Researcher: This site on chlorite dismutase from Candidatus Fonsibacter sp. PEL4 mixes acidic and basic side chains with small nonpolar patches. How can an antibody Fv satisfy them together?

The target is MKTNAINPVSFIGCADGRWGVQSIKTIIGESLTSTNYIEVYPTHNPLQESKSATWTLRGTTTHVRYTERSEVDELKTRQPQLNRPEATYAALIPIRKNEQWWEMSQDERRNIFEKESGHISISMKYLPAIARRLYHCRELGEPFDFLTWFEFAPQHSSLFDELLAQMRSSREWQFVDREIDIRLKLK

The starting Fv is VH: QVQLVQSGAEVKKPGSSVKVSCKASGGTFSRNAISWVRQAPGQGLEWMGGILILFNAANYAQKFQGRVTITADESTSTAYMELSSLRSEDTAVYYCARSKLYVDDYGEPRLGGMDIWGQGTTVTVSS VL: QSALTQPASVSASPGQSITISCTGTSSDSLSGNDVSWYQQHPGKAPKLLIFDVNKRASGVSHRFSGSKSGNTASLTISGLQAEDEADYYCASRLRRRRVVFGTGTKVTVL

Here is the predicted structure of the unmutated complex.
Amino acid sequence: MKTNAINPVSFIGCADGRWGVQSIKTIIGESLTSTNYIEVYPTHNPLQESKSATWTLRGTTTHVRYTERSEVDELKTRQPQLNRPEATYAALIPIRKNEQWWEMSQDERRNIFEKESGHISISMKYLPAIARRLYHCRELGEPFDFLTWFEFAPQHSSLFDELLAQMRSSREWQFVDREIDIRLKLK
Amino acid sequence: QVQLVQSGAEVKKPGSSVKVSCKASGGTFSRNAISWVRQAPGQGLEWMGGILILFNAANYAQKFQGRVTITADESTSTAYMELSSLRSEDTAVYYCARSKLYVDDYGEPRLGGMDIWGQGTTVTVSS
Amino acid sequence: QSALTQPASVSASPGQSITISCTGTSSDSLSGNDVSWYQQHPGKAPKLLIFDVNKRASGVSHRFSGSKSGNTASLTISGLQAEDEADYYCASRLRRRRVVFGTGTKVTVL
């Protein structure tokens, strides 16, 4: 029940790092500059580590406690931790939504997000195979609104592709105007 | 109680630079954004830029891009604004103001309004 | 850089209500964006009244209320008092954390 702190993250495109970039595919909108590796920093000031950065994407995670308590409780019990030994594949998927999305009220956006699109309920079908974290970045002045991070074992790659296909066909995805699909392998 | 205290008034010649400090006391400095807002005599408020302390990420109004640099020092809880290539039109009172980074009722991080303001720093640019 | 449009001045007698409009442009629309309102007395720093369209800042009288419809936001001051005589500015936080202020409205209490 207690309010969690805002937890910063930075994703750094760089010449050498922990996650080797296997592909960067533009799904919708503008591309992202190619890079060989990504580093993930849970701290807010990676300036010394980012001097050779090709790009930096910043976000924060929060708790989801105020509107759908049953969804929050179920996610907490089923969402696997990051850094599982078998989860040697990852994906970083930055997303931007168009102005029509942001012109709606919070209640309208949440209705499209879950009642019409089933974002949480669909995602639950892929737990614990696909670990997922959502980072907010619109209010931080970033070029994207959300950064989504996924970790999974190589044998679950087809499940991950299935998850993305379902999300991309949803009503919610009609409001996405930029999406990049970055596939990663632990070095 | 959070307070913002700015450095004192400055008189500058055209073509020079000015650096104004904004020291925060009380509260948690890292959970703030610091904006710089100026007001020329008899004129309205004009946003120049700001810095999100958590990420050391500055951004600037297009009008000032290339002339303004905004930084922060967490160890001293102080933000700085430096305006270069000064002109007579830069004569104004310069305010710093903070916004809190908070989590709203829907669990989303938001920046609040500018709820704490410094006392203002008068910068006069004259030949 | 365009400013949000406000009326230059508004006046009314004590006890009356006034409404100050704040209109965005096509490129800097208020739709989908936060709006805040600031009060500034002569020689003083601005003071936050309203944030997030309609939420009062701590210690601000319930006589102040905010609203937004599409590209226009409004500040309403009910039960006008002498100390309400000041300049009032709207502001909006846009994409990339840019902030744009309105042109300002001088409120005179007759």
């Amino acid at each position: 029940m207690k309010t969690n702190a805002i937890n910063p993250v930075s994703f750094i495109g760089c010449a050498d790092g922990r996650w080797g970039v296997q592909s960067i595919k533009t799904i919708i909108g503008e591309s992202l500059t190619s890079t060989n590796y990504i580093e993930v920093y849970p701290t807010h000031n990676p300036l010394q580590e980012s001097k050779s950065a090709t790009w930096t994407l910043r976000g924060t995670t929060t708790h989801v406690r105020y509107t759908e308590r049953s969804e929050v409780d179920e996610l907490k019990t089923r969402q696997p931790q990051l850094n599982r030994p078998e989860a040697t594949y990852a994906a970083l998927i930055p997303i931007r939504k168009n102005e029509q999305w942001w012109e709606m009220s919070q209640d309208e956006r949440r209705n499209i997000f879950e009642k019409e699109s089933g974002h949480i309920s669909i995602s639950m079908k892929y737990l614990p195979a696909i670990a997922r974290r959502l980072y907010h970045c619109r209010e931080l002045g970033e070029p994207f609104d959300f950064l989504t991070w996924f970790e999974f074992a190589p044998q679950h790659s087809s499940l991950f592709d299935e998850l993305l296909a379902q999300m991309r066909s949803s009503r919610e995805w009609q409001f996405v105007d930029r999406e990049i699909d970055i596939r990663l392998k632990l070095k | 109680q959070v307070q913002l205290v700015q450095s004192g008034a400055e008189v500058k010649k055209p073509g020079s630079s000015v650096k104004v400090s904004c020291k925060a006391s009380g509260g948690t400095f890292s959970r703030n954004a610091i904006s710089w807002v100026r007001q020329a005599p008899g004129q309205g408020l004009e946003w120049m830029g700001g810095i999100l302390i958590l990420f050391n990420a500055a951004n600037y109004a297009q009008k000032f891009q290339g002339r303004v640099t905004i930084t922060a020092d967490e160890s001293t809880s102080t933000a700085y604004m430096e305006l270069s290539s000064l002109r007579s039109e830069d004569t104004a009172v310069y305010y710093c103001a903070r916004s809190k980074l908070y989590v709203d009722d829907y669990g989303e991080p938001r920046l609040g309004g500018m709820d704490i303001w410094g006392q203002g720093t008068t910068v006069t640019v004259s030949s | 850089q365009s400013a949000l449009t406000q009326p230059a001045s508004v006046s009314a007698s004590p006890g009356q209500s006034i409404t100050i409009s704040c209109t965005g442009t096509s490129s800097d629309s208020l739709s989908g964006n936060d709006v805040s309102w600031y009060q500034q007395h002569p020689g003083k720093a601005p003071k936050l009244l309203i944030f997030d369209v309609n939420k009062r800042a701590s210690g601000v009288s319930h006589r102040f209320s905010g609203s937004k419809s599409g590209n226009t936001a409004s500040l309403t001051i009910s039960g006008l008092q002498a100390e309400d005589e000041a300049d009032y500015y709207c502001a909006s936080r846009l994409r990339r954390r840019r902030v744009v202020f309105g042109t300002g409205t001088k409120v005179t209490v007759l």

Modeller: The structures and outcomes here are all computed, not measured. H: and L: mark heavy- and light-chain residues, numbered sequentially along each chain; unprefixed residues are the target's. Each mutant is compared with the template, the best design so far.

Researcher: Take L:Ser31Asn/L:Arg97His. The serine rests on Glu103, while the arginine lies along Glu139, Leu140 and Gly141, hydrogen-bonding to Leu140's backbone.

Modeller: The model finds this far less likely to bind and cannot place it reliably. Histidine may lack the reach for that hydrogen bond, though either mutation could be responsible.

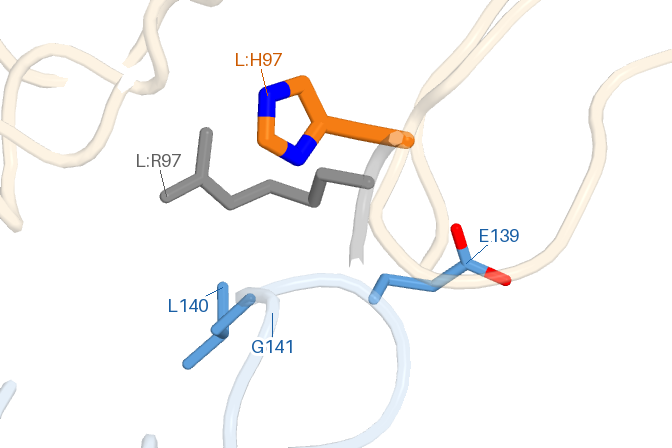
L:Arg97His beside Glu139, Leu140 and Gly141, with the old side chain gray, the new orange and target residues blue. In every panel, a dashed line is a polar contact in that particular model; some don't hold up in repeat predictions, and the text doesn't count them.

Researcher: What about H:Tyr102Ser/H:Leu111Ser? These CDR-H3 residues only graze Ile6 and Glu139, respectively.

Modeller: That is expected to hurt badly, and no dependable pose emerges. Such light contacts don't explain it; perhaps the larger side chains support the loop.

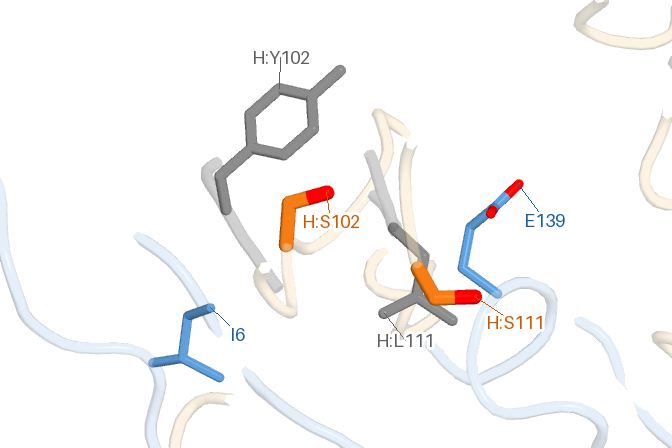
H:Tyr102Ser/H:Leu111Ser overlaid on the template's pose, with Ile6 and Glu139.

Researcher: In L:Arg95Lys/L:Arg96Gln, L:Arg95 salt-bridges Asp145, lies against Arg96 near Arg138, and hydrogen-bonds to Lys97's backbone. L:Arg96 brushes Gly141.

Modeller: Binding becomes much less likely, by the model, with the pose uncertain. Lysine keeps the charge but may not bridge several partners as arginine does; glutamine's share is unknown.

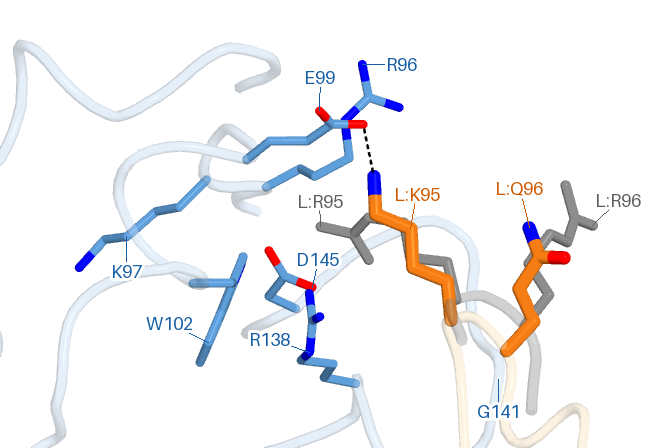
L:Arg95Lys/L:Arg96Gln near the target's Arg96, Lys97, Arg138, Gly141 and Asp145.

Researcher: And H:Leu54His/H:Pro109Arg? The CDR-H2 leucine contacts Pro8 and His44, and the CDR-H3 proline sits against Thr62 and His136.

Modeller: Expect it to hurt greatly; the placement becomes unreliable. Two nonpolar contacts turn polar, and losing proline might also loosen the loop.

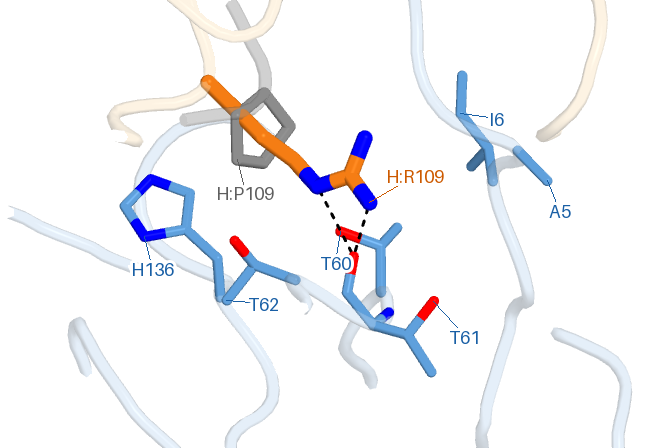
H:Pro109Arg with Ile6, Thr60, Thr62 and His136.

Researcher: H:Arg31Leu/H:Leu111Tyr replaces a CDR-H1 arginine that skims Ile6 and the leucine that skims Glu139.

Modeller: This mutant is less likely to bind, by the model. H:Leu31 finds no lasting partner, and H:Tyr111 only brushes Glu139 and Leu140, so neither appears to add useful packing.

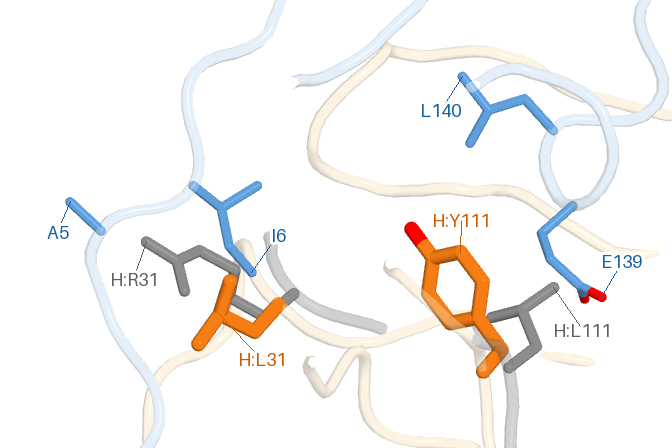
H:Arg31Leu/H:Leu111Tyr near Ala5, Ile6, Glu139 and Leu140.

Researcher: How does H:Val103Asn/H:Leu111Arg fare? The valine nestles against Ile6 and Thr62, and the leucine is again at the edge of Glu139.

Modeller: It is expected to hurt severely, leaving no trustworthy pose. Asparagine plausibly suits Ile6 poorly, and an arginine near Glu139 doesn't rescue the pair.

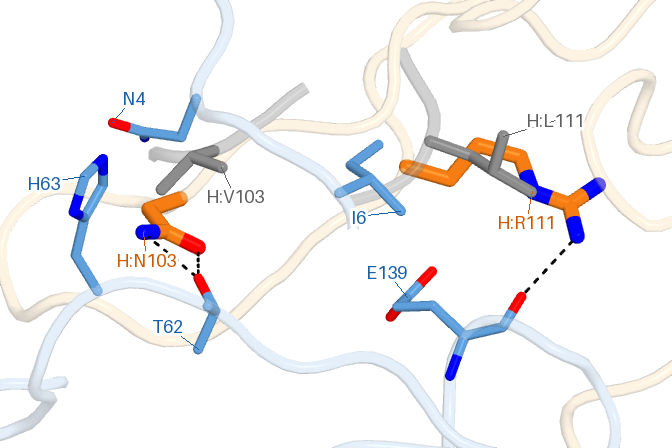
H:Val103Asn/H:Leu111Arg with Ile6, Thr62 and Glu139.

Researcher: H:Leu111Ser/L:Arg97Phe changes that same leucine, plus the arginine lying along Glu139 to Gly141.

Modeller: The model rates binding far less likely and settles on no arrangement. Phenylalanine cannot donate the hydrogen bond to Leu140, but H:Leu111Ser also appeared in an earlier setback, so blame is unresolved.

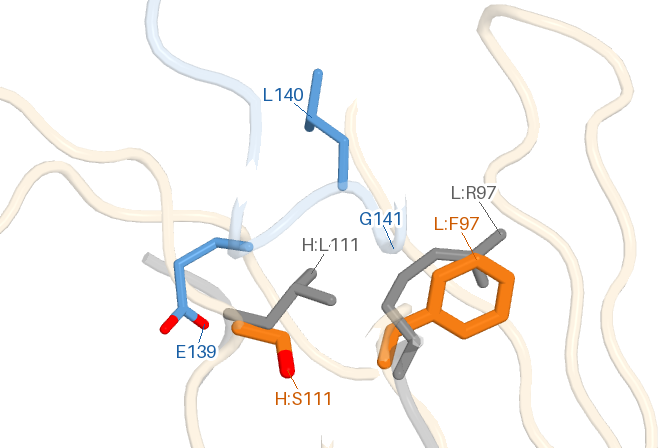
L:Arg97Phe/H:Leu111Ser overlaid on the template's pose, with Glu139, Leu140 and Gly141.

Researcher: Consider H:Arg110Asp/L:Asp34Asn. The arginine leans on Glu139, while the aspartate puts a like charge near it.

Modeller: Together they are expected to hurt a great deal, and the pose is in doubt. One acid leaves Glu139's neighborhood, but another replaces a positive charge there, probably an unfavorable trade.

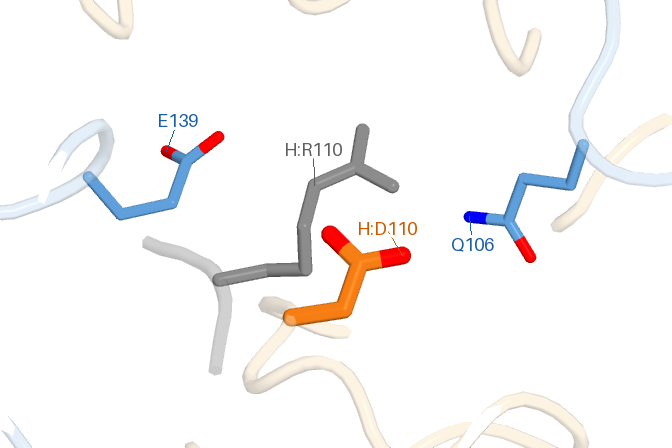
H:Arg110Asp with Gln106 and Glu139.

Researcher: What does H:Phe55Val do? This CDR-H2 ring touches Pro8, Arg58, Gly59, Thr60 and Leu140.

Modeller: By the model, it makes binding less likely. Valine reaches only His44 and Leu140. H:Val103 trades Ile6 for Asn4, H:Leu54 loses Pro8, and H:Arg110 loses Glu139. The broad ring apparently helps seat the surrounding loops.

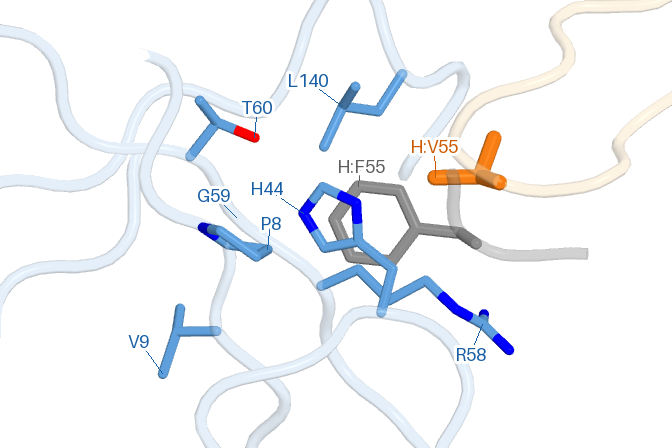
H:Phe55Val among Pro8, His44, Arg58, Gly59, Thr60 and Leu140.

Researcher: In H:Arg31Leu/L:Arg93Tyr, the first arginine grazes Ile6 and the second, in CDR-L3, forms a salt bridge with Glu139.

Modeller: The pair is expected to hurt heavily, with no reliable placement. The other H:Arg31Leu mutant suffered less, which casts suspicion on the lost salt bridge without isolating it.

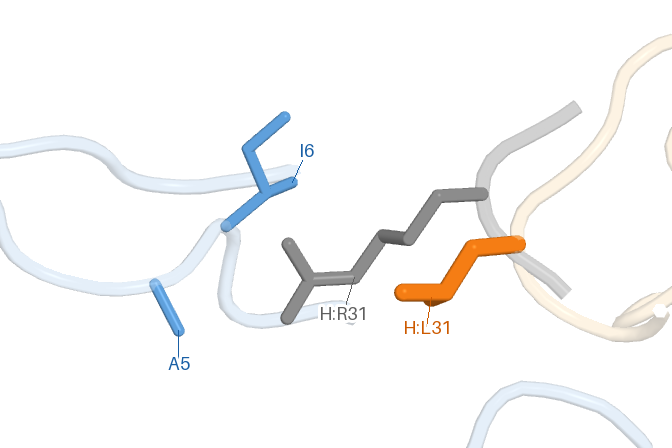
H:Arg31Leu overlaid on the template's pose, with Ala5 and Ile6.

Researcher: And H:Arg31Tyr, replacing that light contact with Ile6?

Modeller: It is expected to help, and becomes the template. Tyrosine packs against Thr3 and Ile6, its flat ring seemingly covering this stretch as leucine did not. H:Leu111 gains a backbone hydrogen bond to Glu139, and L:Arg96 bonds to Gly141's backbone, although H:Phe55 loses Gly59.

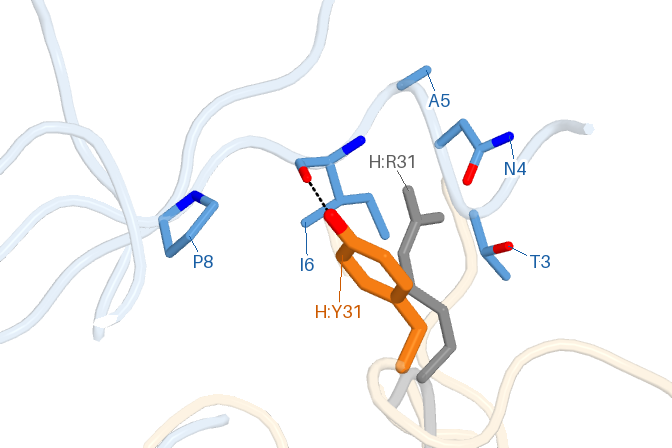
H:Arg31Tyr beside Thr3, Asn4, Ala5, Ile6 and Pro8.

Researcher: H:Tyr31Phe/L:Arg95Thr alters that ring on Thr3 and Ile6, and an arginine whose only notable feature in this template is its closeness to the like-charged Arg138.

Modeller: This is much less likely to bind, by the model, and its pose is unresolved. The template's contacts offer little explanation. The hydroxyl could matter, or L:Arg95's potential to reach Asp145.

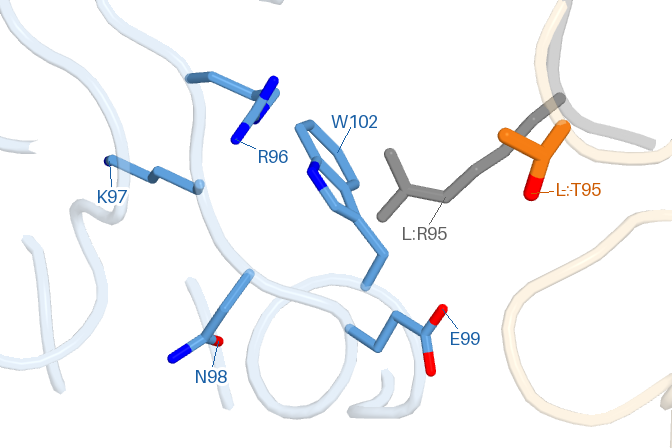
L:Arg95Thr overlaid on the template's pose, with the target's Arg96, Lys97, Glu99 and Trp102.

Researcher: What of H:Tyr31Asn/H:Asn56Gly? The tyrosine covers Thr3 and Ile6; the CDR-H2 asparagine just reaches His44.

Modeller: It is expected to hurt markedly. Neither replacement holds a contact, and the new hydrogen bonds to Glu139 and Gly141 vanish. H:Glu108 gains a salt bridge with Arg109, while L:Arg96 nears the like-charged Arg96. Lost ring packing is a plausible cause, though glycine may contribute.

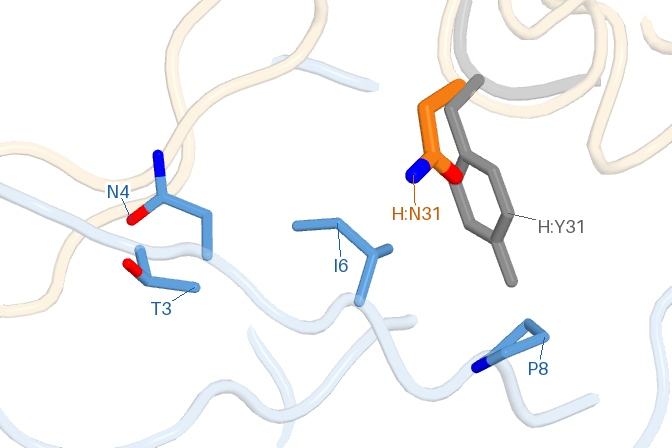
H:Tyr31Asn with Thr3, Asn4, Ile6 and Pro8.

Researcher: In H:Glu108Tyr/L:Arg96Leu, the glutamate rests against His136 and the arginine hydrogen-bonds to Gly141's backbone.

Modeller: The model finds this more likely to bind, so both mutations enter the template. H:Tyr108 spans Gln106 and His136, and L:Leu96 meets Pro143. The added packing may outweigh the lost hydrogen bonds, including H:Asp104's to Gln106, but neither mutation can be credited alone.

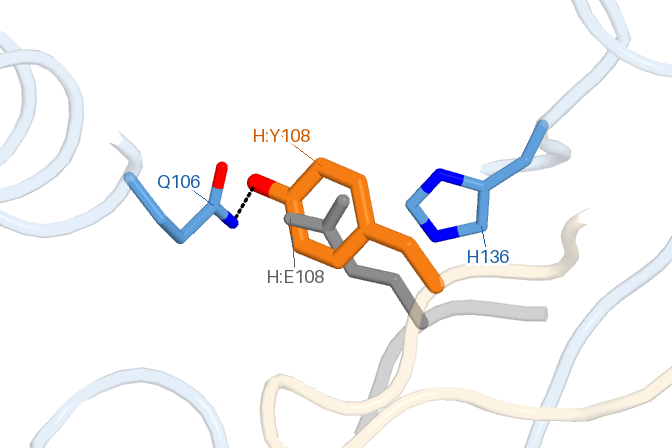
H:Glu108Tyr with Gln106 and His136.

Researcher: How about L:Leu94Gln, at a CDR-L3 position with no persistent target contact?

Modeller: It is expected to hurt considerably. Glutamine finds no partner either; L:Asn33 loses its hydrogen bond to Arg138, while H:Val103 picks up Ala5. The effect looks indirect, perhaps because leucine braces the light-chain loops.

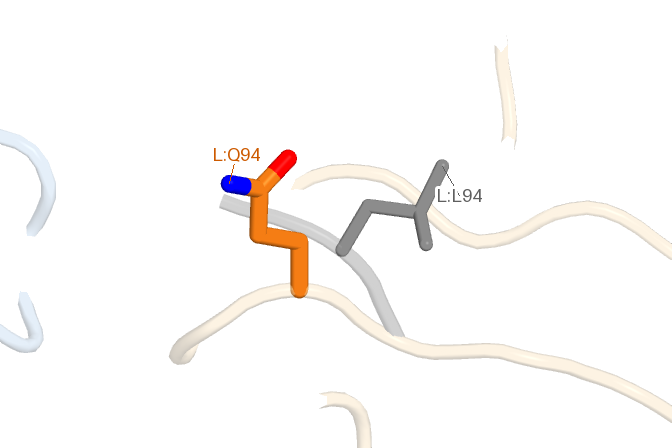
L:Leu94Gln, with the template laid onto the mutant's pose and no target residue close enough to draw.

Researcher: Take H:Ser30Arg/L:Asp34Arg. The CDR-H1 serine brushes His44, and the CDR-L1 aspartate has no regular partner in this template.

Modeller: Binding is more likely, by the model, and both are kept. L:Arg34 forms a salt bridge with Glu139, while H:Arg30 makes no steady contact. H:Tyr31 regains Ile6 and L:Gly70's backbone bonds to Glu103, though H:Arg110 approaches the like-charged Arg109. The charge reversal is the natural explanation, but it isn't tested alone.

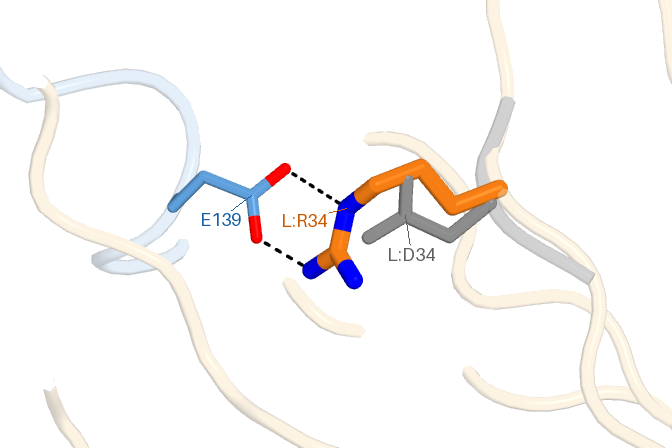
L:Asp34Arg with Glu139.

Researcher: Which design is best overall?

Modeller: That one, carrying H:Ser30Arg/H:Arg31Tyr/H:Glu108Tyr/L:Asp34Arg/L:Arg96Leu. By the model, it is far more likely to bind than the starting Fv, and its interface is confidently predicted.

Its sequence is VH: QVQLVQSGAEVKKPGSSVKVSCKASGGTFRYNAISWVRQAPGQGLEWMGGILILFNAANYAQKFQGRVTITADESTSTAYMELSSLRSEDTAVYYCARSKLYVDDYGYPRLGGMDIWGQGTTVTVSS VL: QSALTQPASVSASPGQSITISCTGTSSDSLSGNRVSWYQQHPGKAPKLLIFDVNKRASGVSHRFSGSKSGNTASLTISGLQAEDEADYYCASRLRLRRVVFGTGTKVTVL

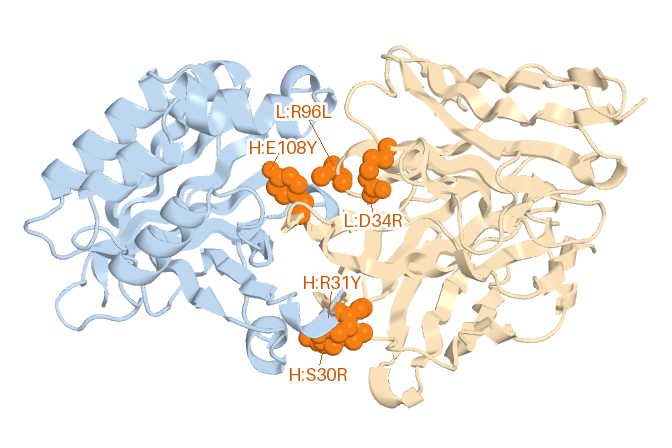
The whole final complex, target pale blue and binder pale orange, with side chains that differ from the start as orange spheres.

Researcher: So what does this target want from a binder?

Modeller: The predictions favor aromatic and nonpolar cover: H:Tyr31 and H:Val103 on Ile6, H:Leu54 and H:Phe55 around Pro8 and Leu140, and H:Tyr108 and H:Pro109 on His136, with H:Tyr108 also hydrogen-bonding to Gln106. They favor arginines at L:34 and H:110 beside Glu139, at L:95 toward Asp145, and at L:97 on Leu140's backbone, although this evidence comes from paired mutations.

They disfavor shrinking H:Phe55 or making L:Leu94 polar. More tentatively, they argue against acids near Glu139, replacing L:Arg93 or H:Leu111, and polar residues at the nonpolar contacts.